Side-chain changes in a nanobody against an Oscillospiraceae zinc-ribbon protein

The starting design was a nanobody modelled against a zinc-ribbon domain-containing protein from Oscillospiraceae, with CDR2 lying across a helical surface and CDR3 reaching a neighbouring strand. All structures and binding effects here were computed, and only experiments could confirm them.

Target sequence: MAMNNCPRCGKQIPDAVQACPGCGYVLEEYKVTVQGRHSSAATAVAALREVCGYTPDRAAQVLNAMPEVVYTTAALEEAVHMAQLLSDAGFDVALYGKEGQVCFQRDLKD

Starting nanobody: QVQLVESGGGLVRPGGSLRLSCAASGSGFEYYSVGWYRQAPGKQRELVARIYPGGTTFYADSVKGRFTISRDNAKNAVYLQMNSLKPEDTAVYYCNAMRHGYRLLNYWGQGTQVTVSS

In sequential numbering, the binder's Arg50, Tyr52 and Phe58 gathered around target Glu78, while its His100 lay against target Tyr54 and Tyr71. Each design was made from, and compared with, the best so far, called the incumbent.

The first change, P53R, replaced a CDR2 proline resting on target Val51. Predicted affinity fell sharply, and no reliable pose emerged. A long, charged side chain may have fitted poorly where the compact ring had been.

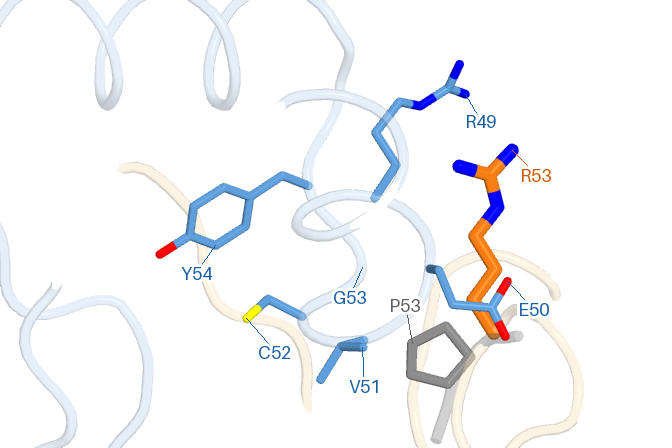
P53R, with the old side chain in gray, the new one in orange and target residues Arg49 to Tyr54 in blue. Each close-up shows one of several predicted models, with close polar atoms joined by dashes; the discussion ignores those that don't recur across predictions.

Y31W and R50W came together. Binder Tyr31 had grazed target Gly53, and Arg50 had formed a salt bridge with target Glu78. By the model, this design was far less likely to bind and could not be placed with confidence. Losing the charge pair was a plausible cause, though neither change was isolated.

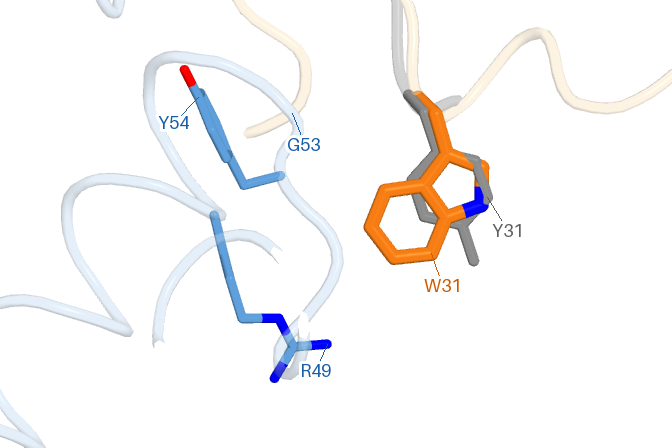
Y31W laid onto the earlier pose, near target Arg49, Gly53 and Tyr54.

S33M and F58R altered a CDR1 serine just reaching target Tyr71 and a CDR2 ring lying on target Glu77, Glu78 and His81. The pair was predicted to impair binding severely, leaving no dependable pose. Despite the nearby acids, arginine may have been a poor substitute for a flat ring, but the methionine could also have contributed.

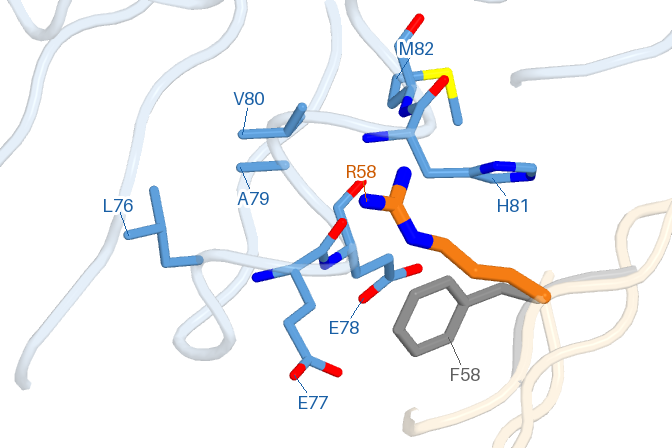
F58R laid onto the earlier pose, beside target Glu77, Glu78 and His81.

Y52L was paired with G54T. Binder Tyr52 had nestled among target Val51, Tyr71, His81, Met82 and Leu85 and hydrogen-bonded to Glu78, while Gly54 had bonded backbone to backbone with target Glu50. Predicted affinity dropped steeply, with no convincing pose. Either removing the ring or restricting the glycine's flexible backbone could explain it.

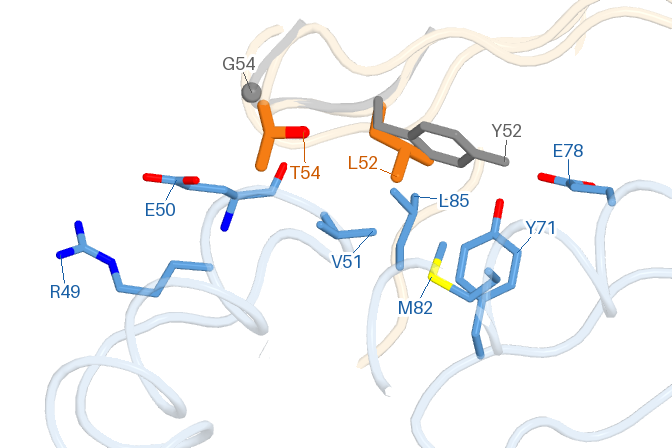
Y52L and G54T laid onto the earlier pose, with target Glu50, Val51, Tyr71 and Glu78.

R50M and N106S replaced the partner of target Glu78 and a CDR3 asparagine with no lasting contact. Binding became much less likely in the model, and the placement was uncertain. Methionine is long but uncharged, which again suggested the salt bridge, without excluding the serine.

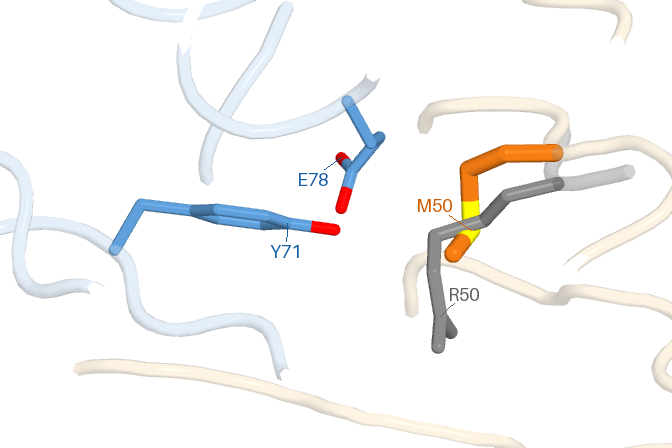
R50M beside target Tyr71 and Glu78.

Y52H changed only the tyrosine seated between the target's helices and Tyr71. It was predicted to impair binding greatly and gave no trustworthy pose. The smaller, more polar ring probably could not both fill that hollow and reach target Glu78.

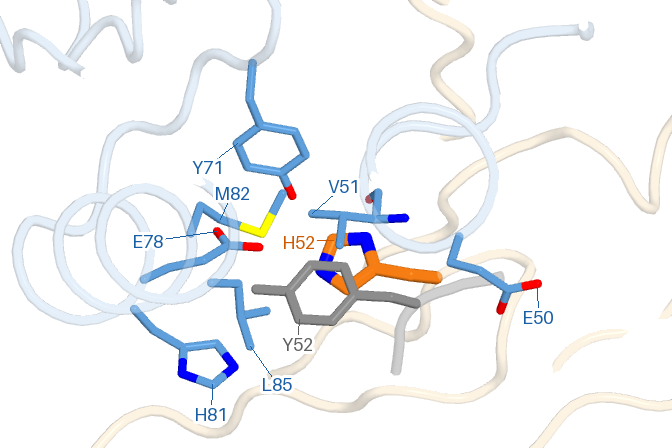
Y52H among target Val51, Tyr71, Glu78, His81 and Met82.

L104M exchanged a CDR3 leucine that brushed target Thr72. Predicted affinity rose, and this design became the incumbent. Methionine made light contact with target Glu29 as well as Thr72. Its flexibility may have helped, though such faint contacts explain little.

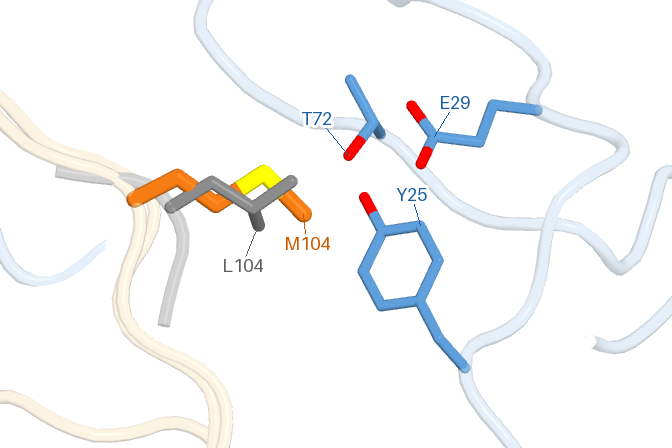
L104M near target Tyr25, Glu29 and Thr72.

S33M was next tried alone, at the serine bordering target Tyr71. The design was less likely to bind, by the model. Met33 pressed against target Cys52 and Tyr71, and binder Arg50 and His100 gained packing on target Glu78 and Cys52, respectively. However, binder Tyr52 lost its contact with Tyr71, which may have outweighed those gains.

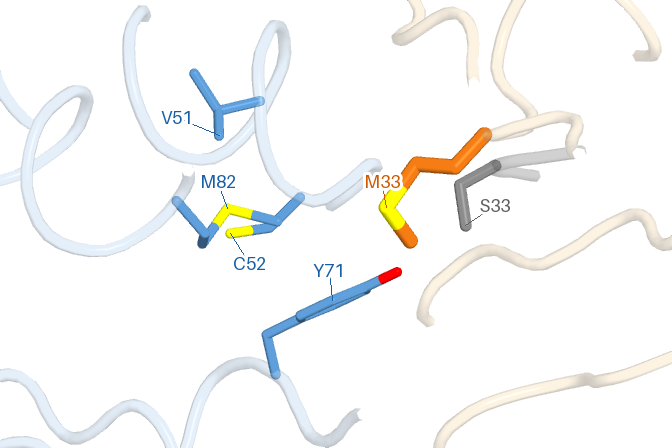
S33M with target Val51, Cys52, Tyr71 and Met82.

R50F removed an arginine that, in the incumbent, hydrogen-bonded to target Tyr71 besides pairing with Glu78. A large fall in predicted affinity followed, with no settled pose. Phenylalanine can make neither interaction, so bulk alone seemed insufficient here.

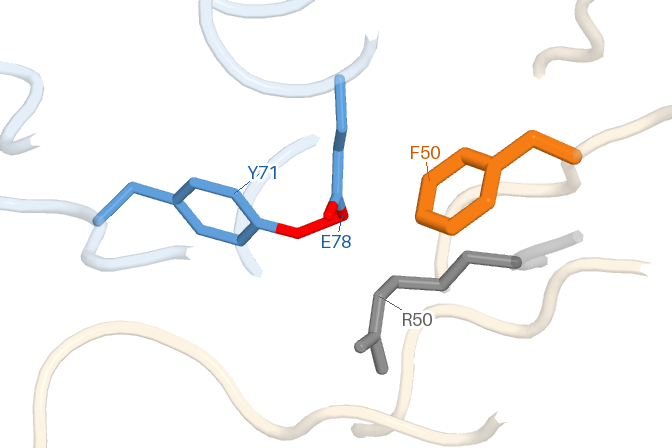
R50F next to target Tyr71 and Glu78.

H100Y replaced the CDR3 histidine that leaned on target Tyr71 and hydrogen-bonded to the Thr72 backbone. The model made binding far less likely and found no reliable arrangement. The longer ring may have been too large to sit against the strand.

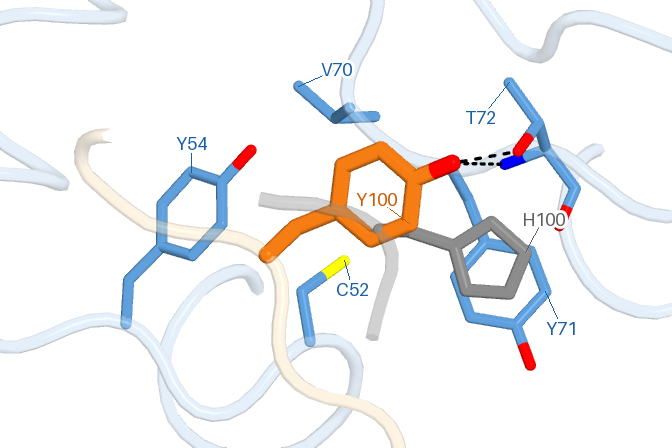
H100Y with target Cys52, Tyr54 and Val70 to Thr72.

P53K put lysine in place of the proline, which now touched target Glu50 and Val51. It was predicted to impair binding heavily, and the pose was unresolved. The neighbouring acid apparently could not compensate for losing the proline's shape.

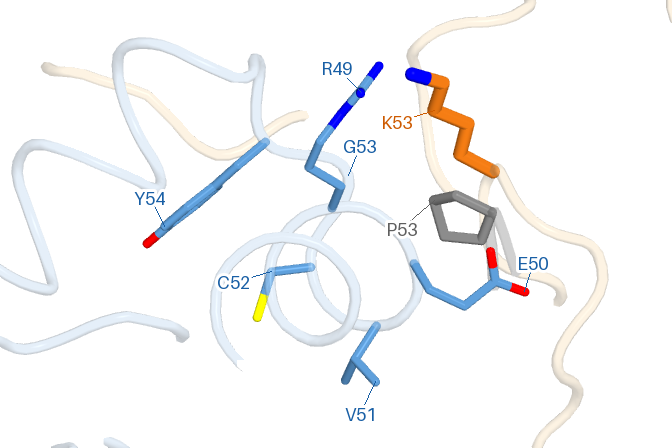
P53K beside target Arg49, Glu50 and Val51.

Y52T and R99F changed the tyrosine bonded to target Glu78 and a CDR3 arginine skimming target Gly53 and Thr55. Predicted affinity plunged, with no credible pose. Threonine was probably too short to stand in for tyrosine, although the two effects could not be separated.

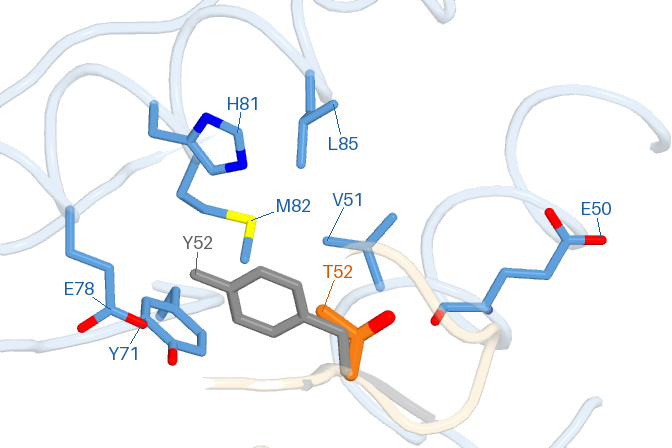
Y52T laid onto the earlier pose, among target Val51, Tyr71, Glu78 and Met82.

H100R and G101K replaced the histidine at target Tyr71 and Thr72 and a glycine whose backbone hydrogen-bonded to target Arg58. This design was much less likely to bind, by the model, and had no clear placement. Adding positive charges near that arginine may have caused repulsion.

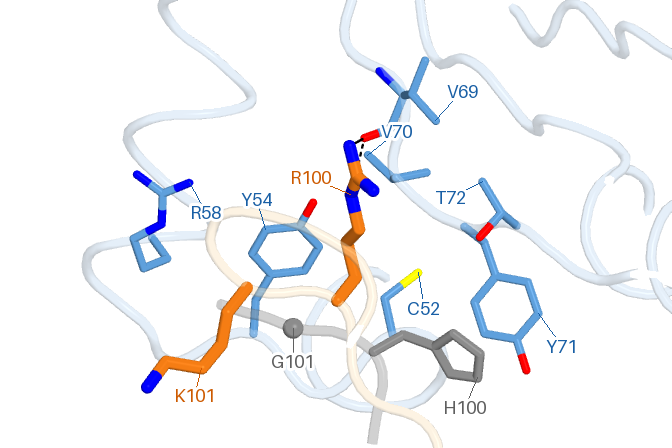
H100R and G101K near target Tyr54, Arg58, Tyr71 and Thr72.

R99F was then made alone, at the arginine lightly touching target Gly53 and Thr55. Predicted affinity fell a long way. Phe99 found no stable contact, binder His100 gained one with target Cys52, and Pro53 lost its contact with target Glu50. These small differences did not explain so large a drop.

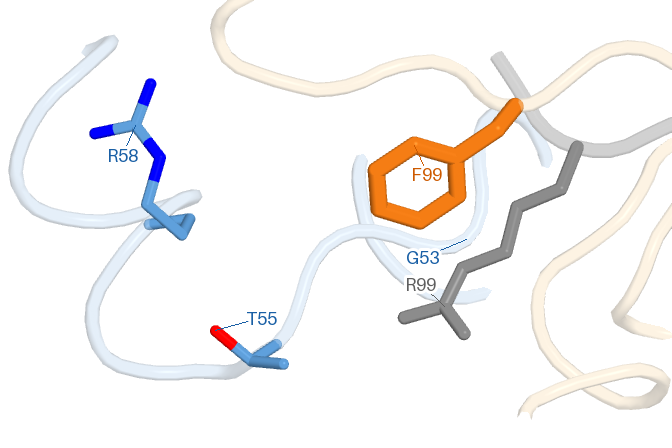
R99F with target Gly53, Thr55 and Arg58.

P53T and R103Q altered the proline on target Glu50 and Val51 and a CDR3 arginine without a regular partner. Together they were predicted to impair binding strongly. Thr53 hydrogen-bonded to the backbone of target Arg49 and Glu50, Gln103 stayed unengaged, and the nanobody shifted. As with the other proline replacements, lost loop rigidity was a possible reason.

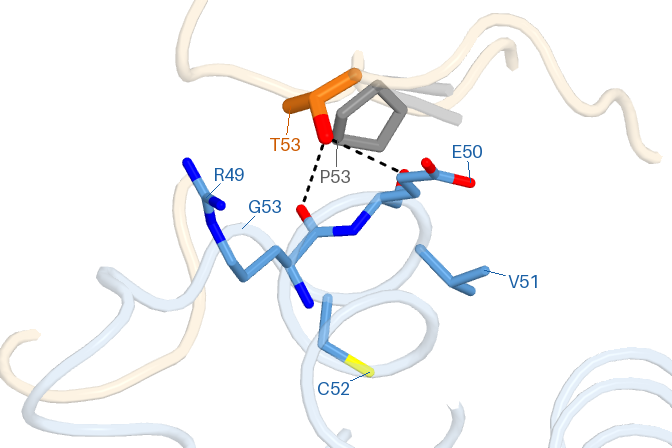
P53T against target Arg49 to Gly53.

M98K replaced a CDR3 methionine in marginal contact with target Thr72. It was predicted to improve binding and joined L104M in the incumbent. In a shifted pose, Lys98 formed a salt bridge with target Glu28, lay along Tyr71 and hydrogen-bonded to the Thr72 backbone, while binder His100 gained contact with target Val70. Lysine probably suited the site by combining a nonpolar stem with a charged tip.

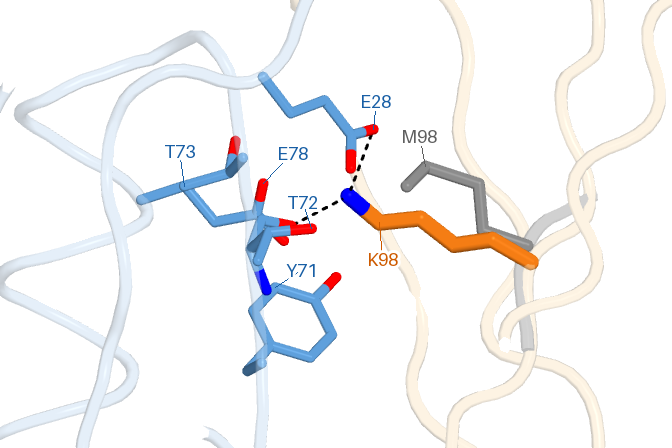
M98K with target Glu28, Tyr71 and Thr72.

S33M and H100Q followed, changing the serine near target Tyr71 and the histidine that now touched target Val70 and Tyr71 and bonded to Thr72. The design was more likely to bind, by the model, and both changes were kept. Met33 covered target Cys52, Gly53 and Tyr71, while Gln100 hydrogen-bonded to the backbone of target Cys52 and Val70 and rested on Tyr54.

Elsewhere, binder Tyr31 settled onto target Tyr54 and Thr55 and Arg50 onto target Glu78, while Arg99 lost a bond to the target's Gly53 backbone and Tyr102 left target Arg58. Since S33M alone had lowered predicted affinity, its effect may have depended on Gln100 or Lys98, or the glutamine may have outweighed its cost.

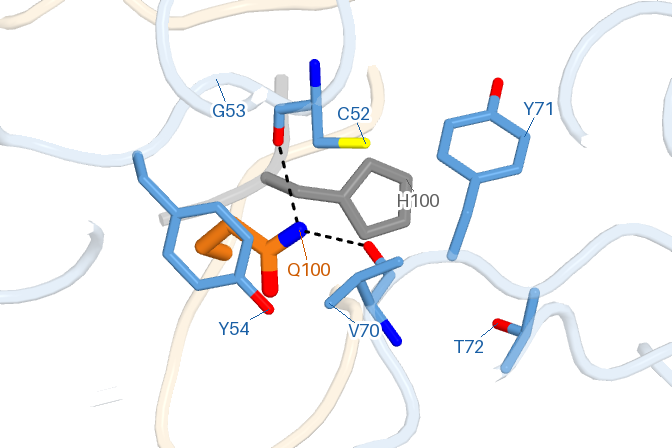
H100Q among target Cys52, Tyr54, Val70 and Tyr71.

F58Y and R103S changed the ring on target Glu77, Glu78 and His81 and an arginine just reaching target Ala16. Predicted affinity fell sharply. Tyr58 kept the same neighbours and Ser103 had no persistent contact, but binder Tyr31 came off target Tyr54 and Thr55, and Gln100 lost its bond to target Cys52. Either change might have disturbed the fit from a distance.

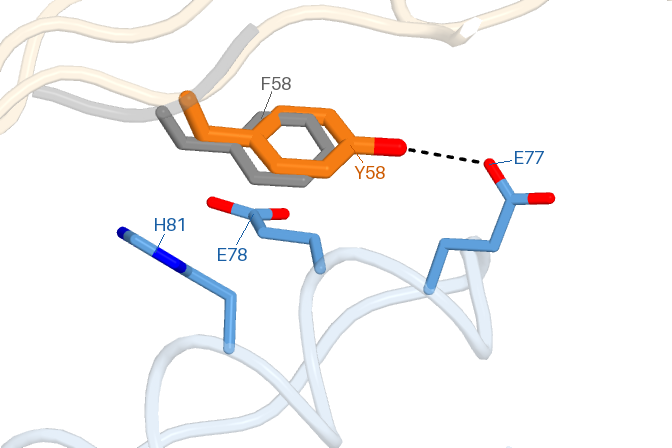
F58Y beside target Glu77, Glu78 and His81.

K98A shortened the lysine that engaged target Glu28, Tyr71 and Thr72. It was predicted to impair binding greatly. Ala98 kept none of those contacts, the pose moved, and the same Tyr31 and Gln100 contacts disappeared. New bonds from binder Arg99 and Trp108 to the target backbone at Gly53 and Gly24 did not compensate, suggesting that the lysine also helped position the loops.

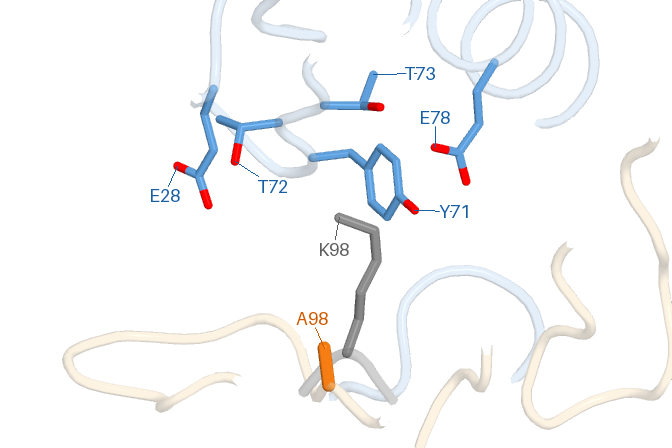
K98A near target Glu28, Tyr71 and Thr72.

The best design overall carried S33M, M98K, H100Q and L104M. Its interface was confidently modelled, and its predicted binding was far better than that of the starting design.

Final nanobody: QVQLVESGGGLVRPGGSLRLSCAASGSGFEYYMVGWYRQAPGKQRELVARIYPGGTTFYADSVKGRFTISRDNAKNAVYLQMNSLKPEDTAVYYCNAKRQGYRMLNYWGQGTQVTVSS

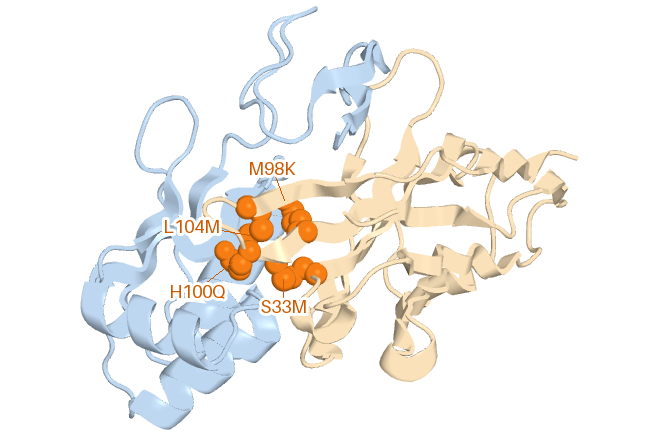
The final complex, with the target in pale blue, the binder in pale orange and the changed side chains as orange spheres.

For this target, the predictions favored preserving the binder's CDR2: positively charged Arg50 for target Glu78, the ring and hydroxyl of Tyr52 between the helices, compact Pro53 and Gly54 beside target Glu50, and the flat Phe58 against target Glu77, Glu78 and His81. In CDR3 they favored a long, positive side chain at 98 to reach target Glu28 and a flexible, nonpolar Met104, which ended up against target Tyr71. Nonpolar Met33 and backbone-bonding Gln100 were favored as a pair, with Lys98 already present. They argued against neutral residues at 50, smaller ones at 52, replacing Pro53, trimming Lys98, and placing phenylalanine at 99 or tyrosine at 100.